Editing a nanobody against a haloacid dehalogenase-like hydrolase

Target, the haloacid dehalogenase-like hydrolase from Propionibacterium: MTHSADTTDANRPRALEAVLWDFDGTLVNTEPMWFDAETEYVTGHGAPWPPEEARGYAGAAWTTSGGAMRDRLVEYGVDPSLTAWGVYDEVTGIVVRRLRASGGPMPGVLELLERVRAAGVPNAVVSASQARLVEAGLEVIGAADAFDALVTGPMIDHGKPDPDGYLLAARMLDVRPHRCVVIEDSPTGCESGRRAGALVVGVPSVVPLPPAPGQLRRTTLEGLTVEELERAVHEHLAEPAPVDVTGRAR

Starting nanobody, numbered sequentially along the chain: QLQLVESGGGLVQPGGSLRLSCEASGFTFSRSIMGWYRQAPGKQRELVAFITRSGSTKYADSVKGRFTISRDNAKNTVYLQMNSLRPEDTAIYYCAKIINFTADDNDAWASYWGKGTPVTVSS

Predicted structure:
């Protein structure tokens, strides 16, 4: 006799069509590794990287954080031909190395991923980080095969809070954005998910999340179930709403 | 272990047709996005086409209207029907499991590649 603990009603239509995950601070706690990598790079070239100044660039686009490091290095007599992208790319390599040495999942991530996969619900990652960093992080946490799509790469235009990454993920999975759950740790990421028309579950890591209508907030992903997500999507769909941002009916 | 095995390449005259096949194993094929890339001598590998789980397709501009990608989930197989072939289509064609995308979806990068099947279009 087989146990039915994992049994789902495969014939019942599911409102929840996908879970779309932010990477940094949501799947993997990469913020400390970014700071350590920046410090290693800048001080390794003979320039200071004071923590108070560095914290001002946390979460910034590569043009801003890479530019700040490039400018610091040039100020201290290092190669004047450095570019913001070149510096950012080198530092990304250091982050990958540090992540492989000591990285781990955010609380509750692996358990929820497993539940979502067991329910037959596709997963995607949406991140401004380069693919090699996202892939390394997924390997480190033992989730390399847990995702059906990765939407990655720094974007100069159309980055969060614009919905473009979440909309692309939904399109690649052949799912309707308003039937997706977006899991995010940041205000701009949560806004991106809302603009995509998805149900947002906010799980703050380093920055507080302000209240938002229709958004779920959790202190942790621990204990969150697919049944809770399904119920929340049903409630999300029951509210009167116009067509999604792509012009498709809900 | 993930495996992608291409077949169906060969020598064909301009204006001819070929059908490439790729048999997949080692992953849940029906949940994957599958595609074809090609690499001509001296050029970078480029996306030819991809097909989503439910059969939505995207093609490189250079092959639109001539090539058709399709899938058979029961056989774990993706196909590329290539019609009206031109000498410029000469390349090694690679089957791929595609997982990486940019936000504008003009580019997609494969996580896994087959060994490739050569296609030569010449008189």
């Amino acid at each position: 006799m087989t146990h039915s603990a994992d049994t789902t009603d495969a014939n019942r239509p599911r409102a929840l069509e996908a879970v779309l995950w932010d990477f940094d601070g949501t799947l993997v706690n990469t913020e400390p590794m970014w700071f350590d990598a920046e410090t290693e790079y800048v001080t390794g070239h003979g320039a200071p990287w004071p923590p108070e100044e560095a914290r001002g660039y946390a979460g910034a686009a590569w043009t801003t954080s890479g530019g700040a490091m490039r400018d610091r290095l040039v100020e201290y007599g290092v190669d004047p031909s450095l570019t913001a992208w070149g510096v950012y790319d080198e530092v990304t390599g250091i982050v990958v190395r540090r992540l492989r040495a000591s990285g781990g999942p955010m609380p509750g991530v692996l358990e929820l991923l497993e539940r979502v996969r067991a329910a037959g619900v596709p997963n995607a990652v949406v991140s401004a980080s380069q693919a090699r960093l996202v892939e390394a992080g997924l390997e480190v946490i033992g989730a390399a095969d847990a995702f059906d799509a990765l939407v990655t790469g720094p974007m100069i235009d159309h980055g969060k809070p614009d919905p473009d990454g979440y909309l692309l993920a939904a399109r690649m999975l052949d799912v309707r954005p308003h039937r997706c759950v977006v899991i995010e740790d940041s205000p701009t990421g949560c806004e991106s998910g809302r603009r995509a028309g998805a149900l947002v579950v906010g799980v703050p890591s380093v920055v507080p999340l302000p209240p938002a209508p229709g958004q779920l907030r959790r202190t942790t992903l621990e204990g969150l179930t697919v049944e809770e997500l399904e119920r929340a999507v049903h409630e999300h769909l029951a509210e009167p709403a116009p067509v999604d941002v792509t012009g498709r009916a809900r | 272990q993930l495996q992608l095995v291409e077949s169906g390449g060969g020598l064909v005259q301009p204006g001819g047709s070929l059908r490439l096949s790729c048999e997949a194993s080692g992953f849940t094929f029906s949940r994957s996005i599958m595609g074809w890339y090609r690499q001509a001598p001296g050029k970078q590998r480029e996306l030819v086409a991809f097909i989503t789980r439910s059969g939505s397709t995207k093609y490189a501009d250079s092959v639109k209207g001539r090539f058709t990608i399709s899938r058979d989930n029961a056989k774990n197989t993706v196909y590329l029907q290539m019609n009206s072939l031109r000498p410029e289509d000469t390349a090694i064609y690679y089957c791929a499991k595609i997982i990486n995308f940019t936000a504008d979806d003009n580019d997609a990068w494969a996580s896994y590649w087959g060994k490739g099947t050569p296609v030569t279009v010449s008189s």

All structures and effects described here are computed rather than measured, and each outcome comes from comparing predicted interfaces.

1. Q: What does I99L/N100D do in the binder's CDR3? A: The modelled interface deteriorates sharply from the starting baseline. Originally, I99 rests against target D148, A149 and L150 and pairs backbones with L150, while N100 hydrogen-bonds to target E135. The variant has no reliable pose. Aspartate may repel E135, but the two edits cannot be judged separately.

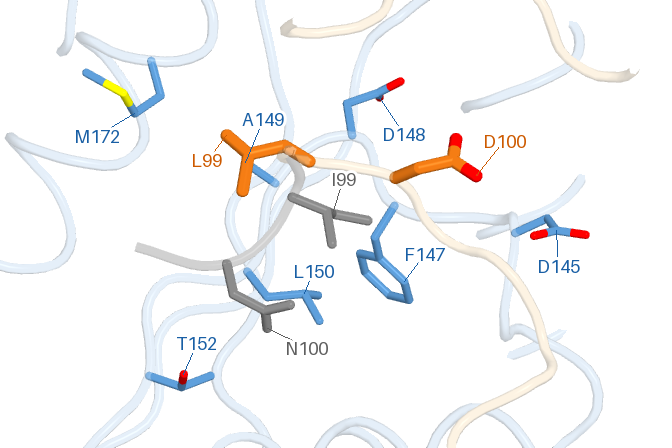
I99L/N100D near target D148, A149 and L150, with old side chains gray, new ones orange and target residues blue. Dashes in these pictures mark polar contacts in a single prediction; the text goes by what most predictions agree on, which may be fewer bonds.

2. Q: How does D105L, further along CDR3, fare? A: It is predicted to be very harmful, and the baseline stays. Binder D105 has no steady partner on the target at this stage, yet the leucine variant cannot be placed confidently. The contacts do not explain why.

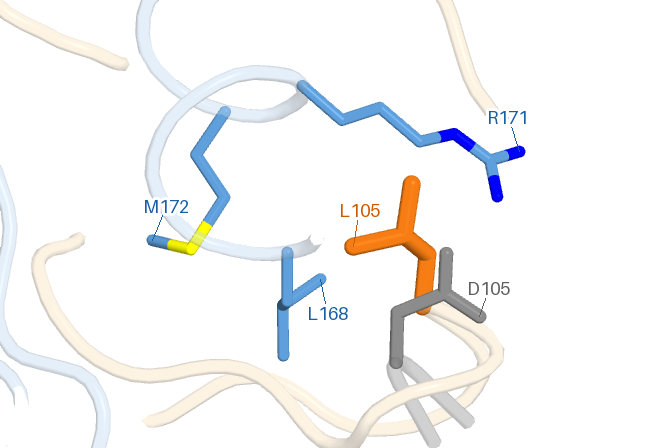
D105L with target L168, R171 and M172.

3. Q: What follows from S54R/K58N in CDR2? A: The modelled interface improves, and both edits enter the baseline. Like serine, arginine lies against target D174 and bonds to it through the binder's backbone, but its side chain now hydrogen-bonds to D174's backbone. Binder R53 loses contact with target P122, and neither residue at 58 has a steady partner. A positive charge may suit acidic D174, though either edit could be responsible.

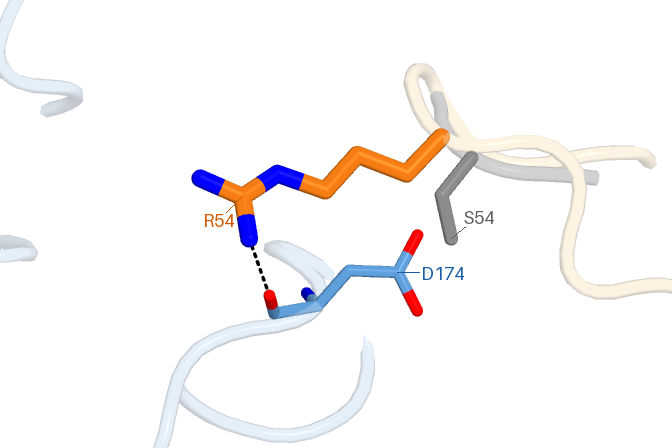
S54R beside target D174.

4. Q: What about R54K at the same CDR2 site? A: It is predicted to be beneficial and becomes the baseline. Lysine keeps the positive charge, the packing and both hydrogen bonds with target D174, so the contacts leave the gain unexplained.

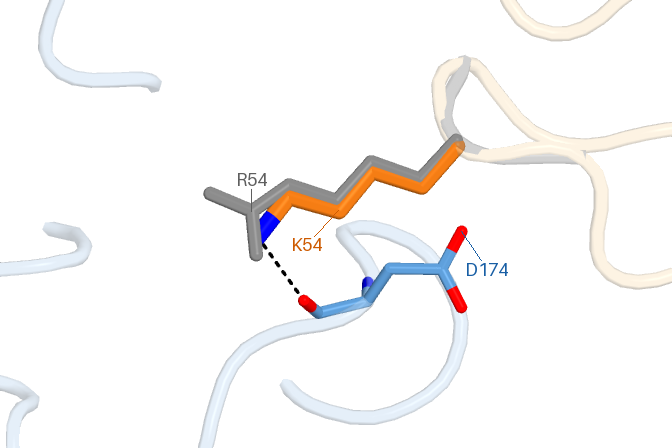
R54K beside target D174.

5. Q: How does CDR1 respond to I33W? A: The edit is predicted to be strongly deleterious and is dropped. Binder I33 sits against target M172, whereas the tryptophan variant finds no dependable pose. The double ring is probably too bulky for this hydrophobic contact.

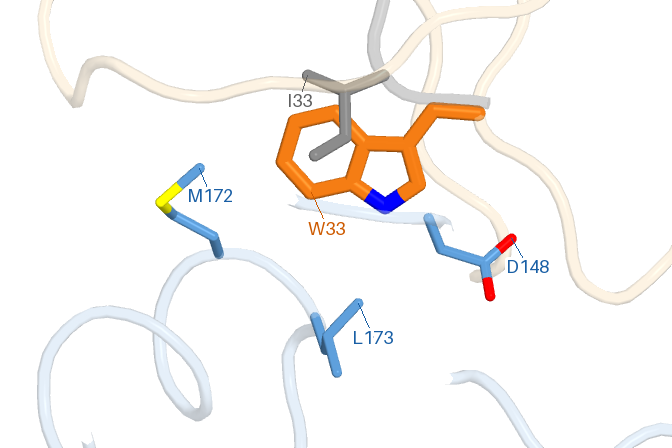
I33W with target D148, M172 and L173.

6. Q: What happens with I33V/N100F, in CDR1 and CDR3? A: The modelled interface deteriorates, so the baseline holds. The shorter valine only grazes target M172. Phenylalanine lies against target A131, E135 and L150 but gives up asparagine's hydrogen bond to E135. Either loss may outweigh the added packing.

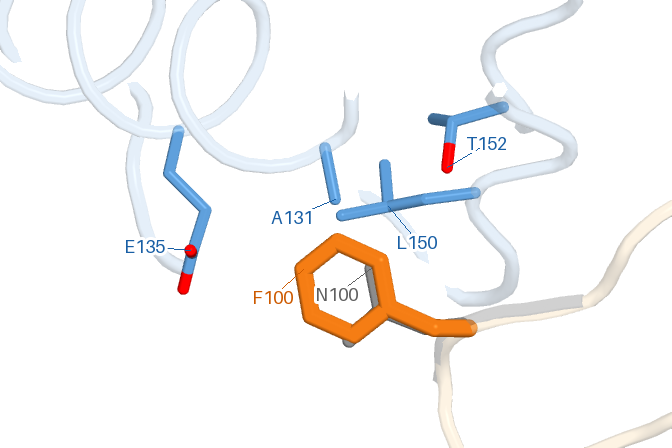
N100F with target A131, E135, L150 and T152.

7. Q: And R31K/N100V, in the same two loops? A: This pair is predicted to be very harmful and is set aside. Binder R31 forms a salt bridge with target D148, despite the nearby positive charge of target R117, while lysine merely brushes target G120 and D148. Valine touches target L150 but cannot hydrogen-bond to E135. Losing two polar links plausibly explains the decline.

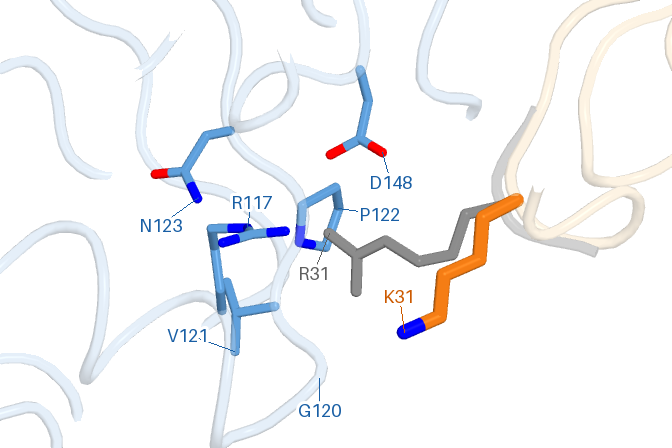
R31K with target R117, G120 and D148.

8. Q: What is the effect of R53L/G55K in CDR2? A: The modelled interface deteriorates greatly, and neither edit is kept. Leucine contacts target L173 but lacks arginine's hydrogen bond to its backbone. G55 lightly touches target D174, whereas K55 finds no steady partner. Binder T52 and K54 also lose their hydrogen bonds to D174, although S56 gains packing there. Replacing the flexible glycine may reshape the loop.

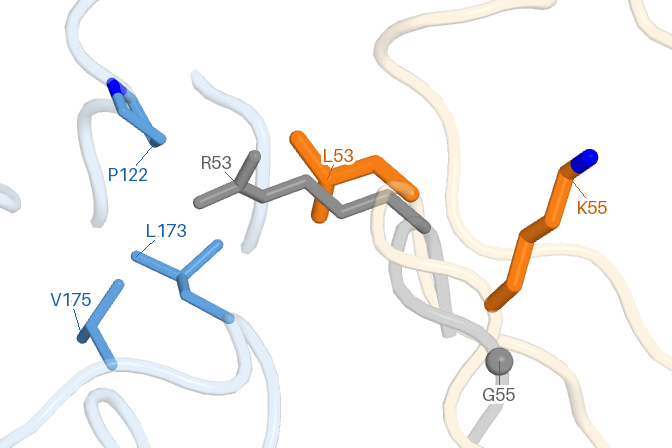
R53L/G55K with target P122, L173 and V175.

9. Q: Where does I99V/A103K in CDR3 lead? A: It is predicted to be strongly deleterious, leaving the baseline unchanged. Valine keeps the backbone pairing with target L150 and packs against A149 as well, while lysine touches target M155 as alanine does. Binder N100 gains contact with L150, but K54 loses its backbone hydrogen bond to target D174. These modest shifts do not readily explain so large a decline.

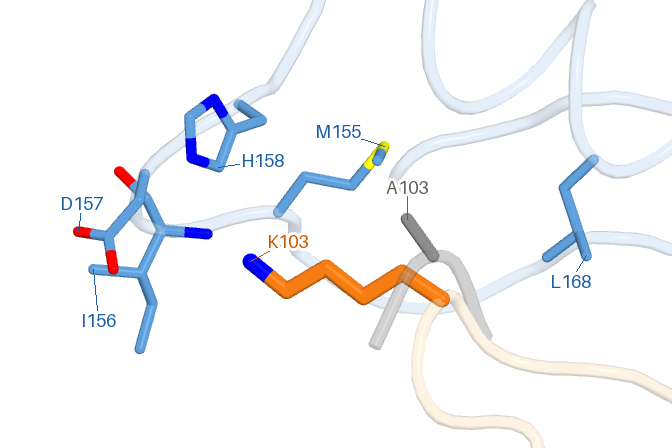
A103K with target M155, D157, H158 and L168.

10. Q: How does R53S/Y112F, spanning CDR2 and CDR3, compare? A: The modelled interface deteriorates severely, and the pair is discarded. In the baseline, R53 bonds to the backbone of target L173 and Y112 just reaches target D145. The variant's pose is uncertain. Serine may be too short to keep the L173 bond, though Y112F could contribute too.

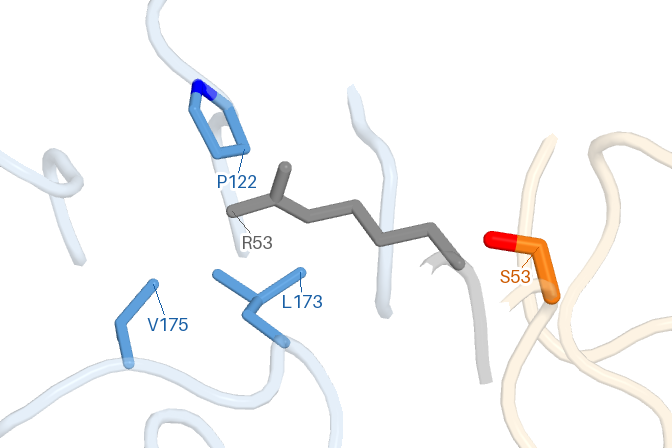
R53S with target P122, L173 and V175.

11. Q: What does N106M do in CDR3? A: It is predicted to be neutral, and the baseline stays. Asparagine has no steady target contact, while methionine reaches target L168. An extra hydrophobic contact does not necessarily improve a design.

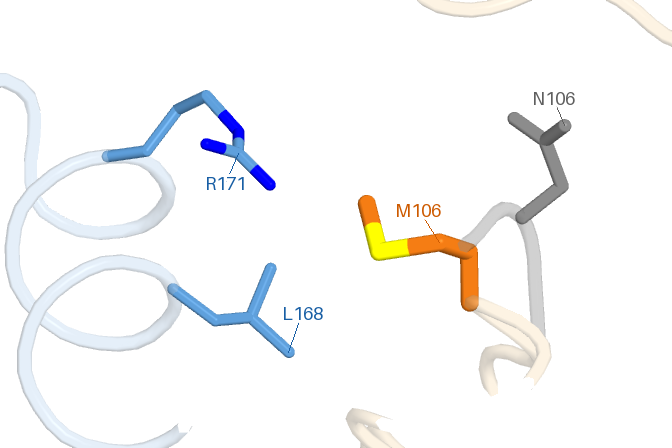
N106M with target L168 and R171.

12. Q: What comes of R31D in CDR1? A: The edit is predicted to be very harmful and is not kept. Arginine's salt bridge to target D148 gives way to a complex with no trustworthy pose. Aspartate might suit nearby target R117, but it probably repels D148, which appears to matter more.

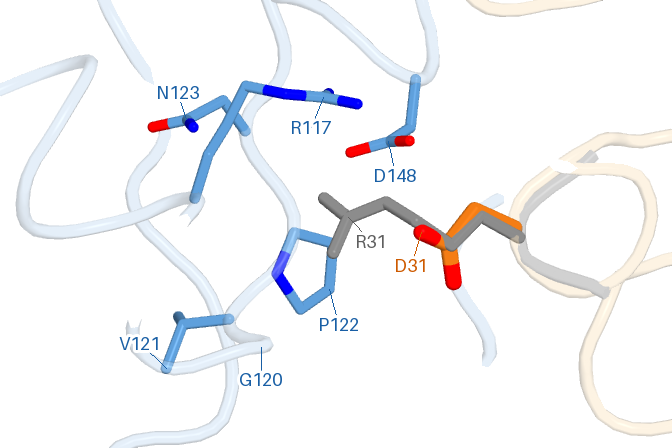
R31D with target R117, G120 and D148.

13. Q: How does F101Y in CDR3 turn out? A: The modelled interface deteriorates sharply, so phenylalanine stays. Binder F101 nestles against target A149 and M172 while its backbone pairs with target L150 and T152. With tyrosine, the binder cannot be positioned reliably. This nonpolar site may offer the added hydroxyl neither room nor a hydrogen-bond partner.

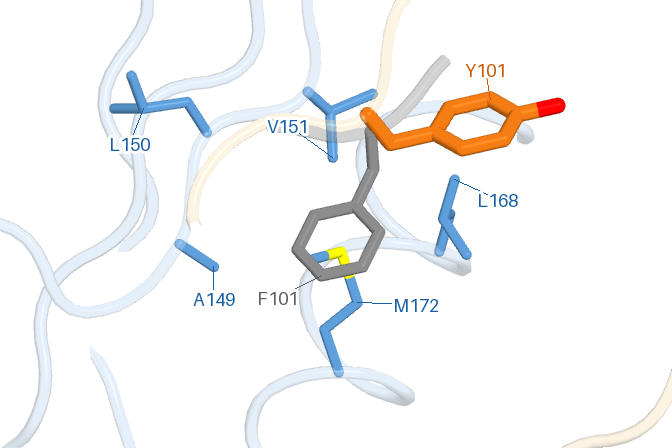
F101Y with target A149, L150, V151, L168 and M172.

14. Q: What about R53M/I99N, in CDR2 and CDR3? A: The pair is predicted to be strongly deleterious and is dropped. No convincing pose emerges. Methionine cannot reproduce R53's hydrogen bond to the backbone of target L173, and polar asparagine is a poor substitute for I99 against target L150. Either mismatch could be the cause.

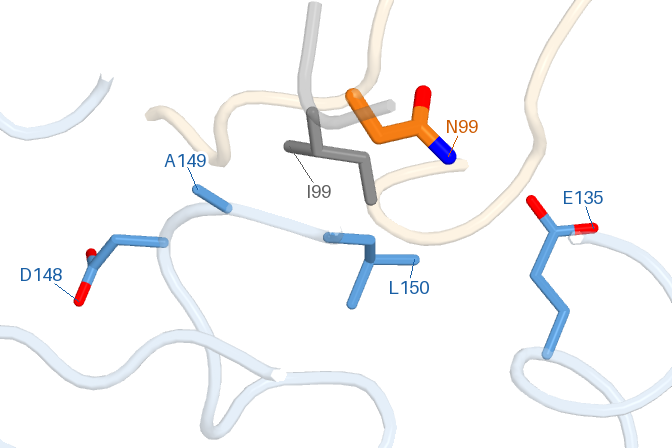
I99N with target E135, D148, A149 and L150.

15. Q: What happens with D105L/N106M in CDR3? A: Together they are predicted to be helpful, and both join the baseline. Binder D105, which by now forms a salt bridge with target R171, becomes a leucine resting on target L168 and M172. Binder N58 gains a hydrogen bond to R171, while M106 has no steady contact. Leucine may extend the hydrophobic patch as N58 takes over the polar role. Yet D105L alone is predicted to be very harmful in round 2, and N106M alone neutral in round 11. The gain therefore seems to depend on context: the pairing, the CDR2 edits made since round 2, or both.

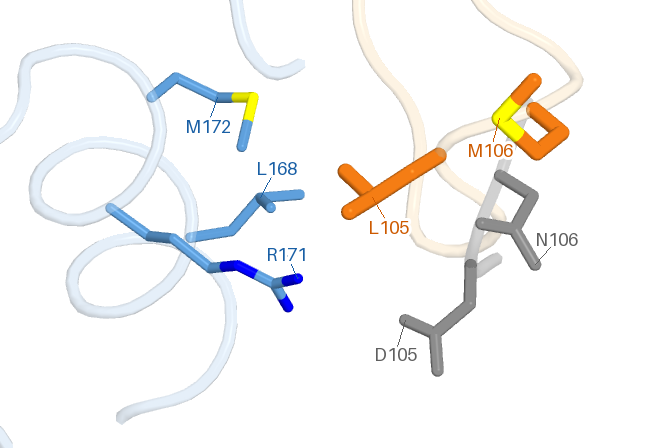
D105L/N106M with target L168, R171 and M172.

The best design overall carries S54K/K58N/D105L/N106M. Its modelled interface is confidently placed and improves greatly on the start.

Final nanobody: QLQLVESGGGLVQPGGSLRLSCEASGFTFSRSIMGWYRQAPGKQRELVAFITRKGSTNYADSVKGRFTISRDNAKNTVYLQMNSLRPEDTAIYYCAKIINFTADLMDAWASYWGKGTPVTVSS

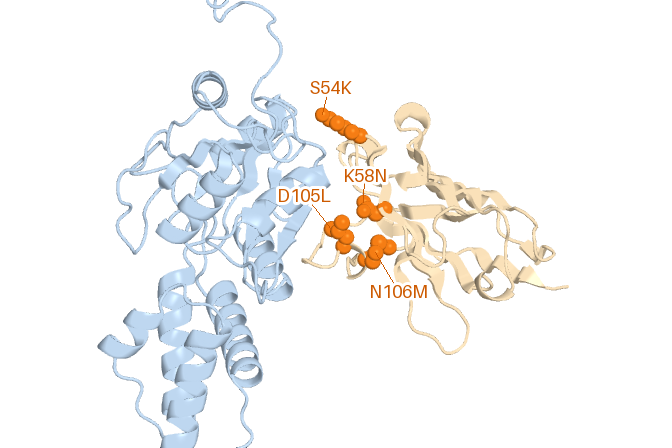
The whole final complex, with the target pale blue, the binder pale orange and side chains that differ from the start as orange spheres.

The predictions favor a binder that covers target M172 with well-fitted hydrophobic side chains, here I33, F50, F101 and L105. Leucine at 105, which also reaches target L168, is favored only in the design that includes K54, N58 and M106. Alongside this patch, binder I99 and F101 pair backbones with the target strand carrying L150 and T152, and binder W109 rests on target A131.

Around that core, the predictions favor hydrogen-bonding side chains. Binder T52, K54 and S56 surround target D174, with lysine preferred to arginine at 54. Binder R53 reaches the backbone of target L173, N58 meets target R171, and N100 meets target E135. Arginine also remains the preferred residue at binder position 31, although its salt bridge to target D148 is not among the final contacts.

The clearest things they disfavor in the binder are tryptophan's bulk at 33, tyrosine's hydroxyl at 101 and a negative charge at 31. Every variant replacing binder R53, I99 or N100 is also predicted to be harmful, though each carries a second edit that may share the blame.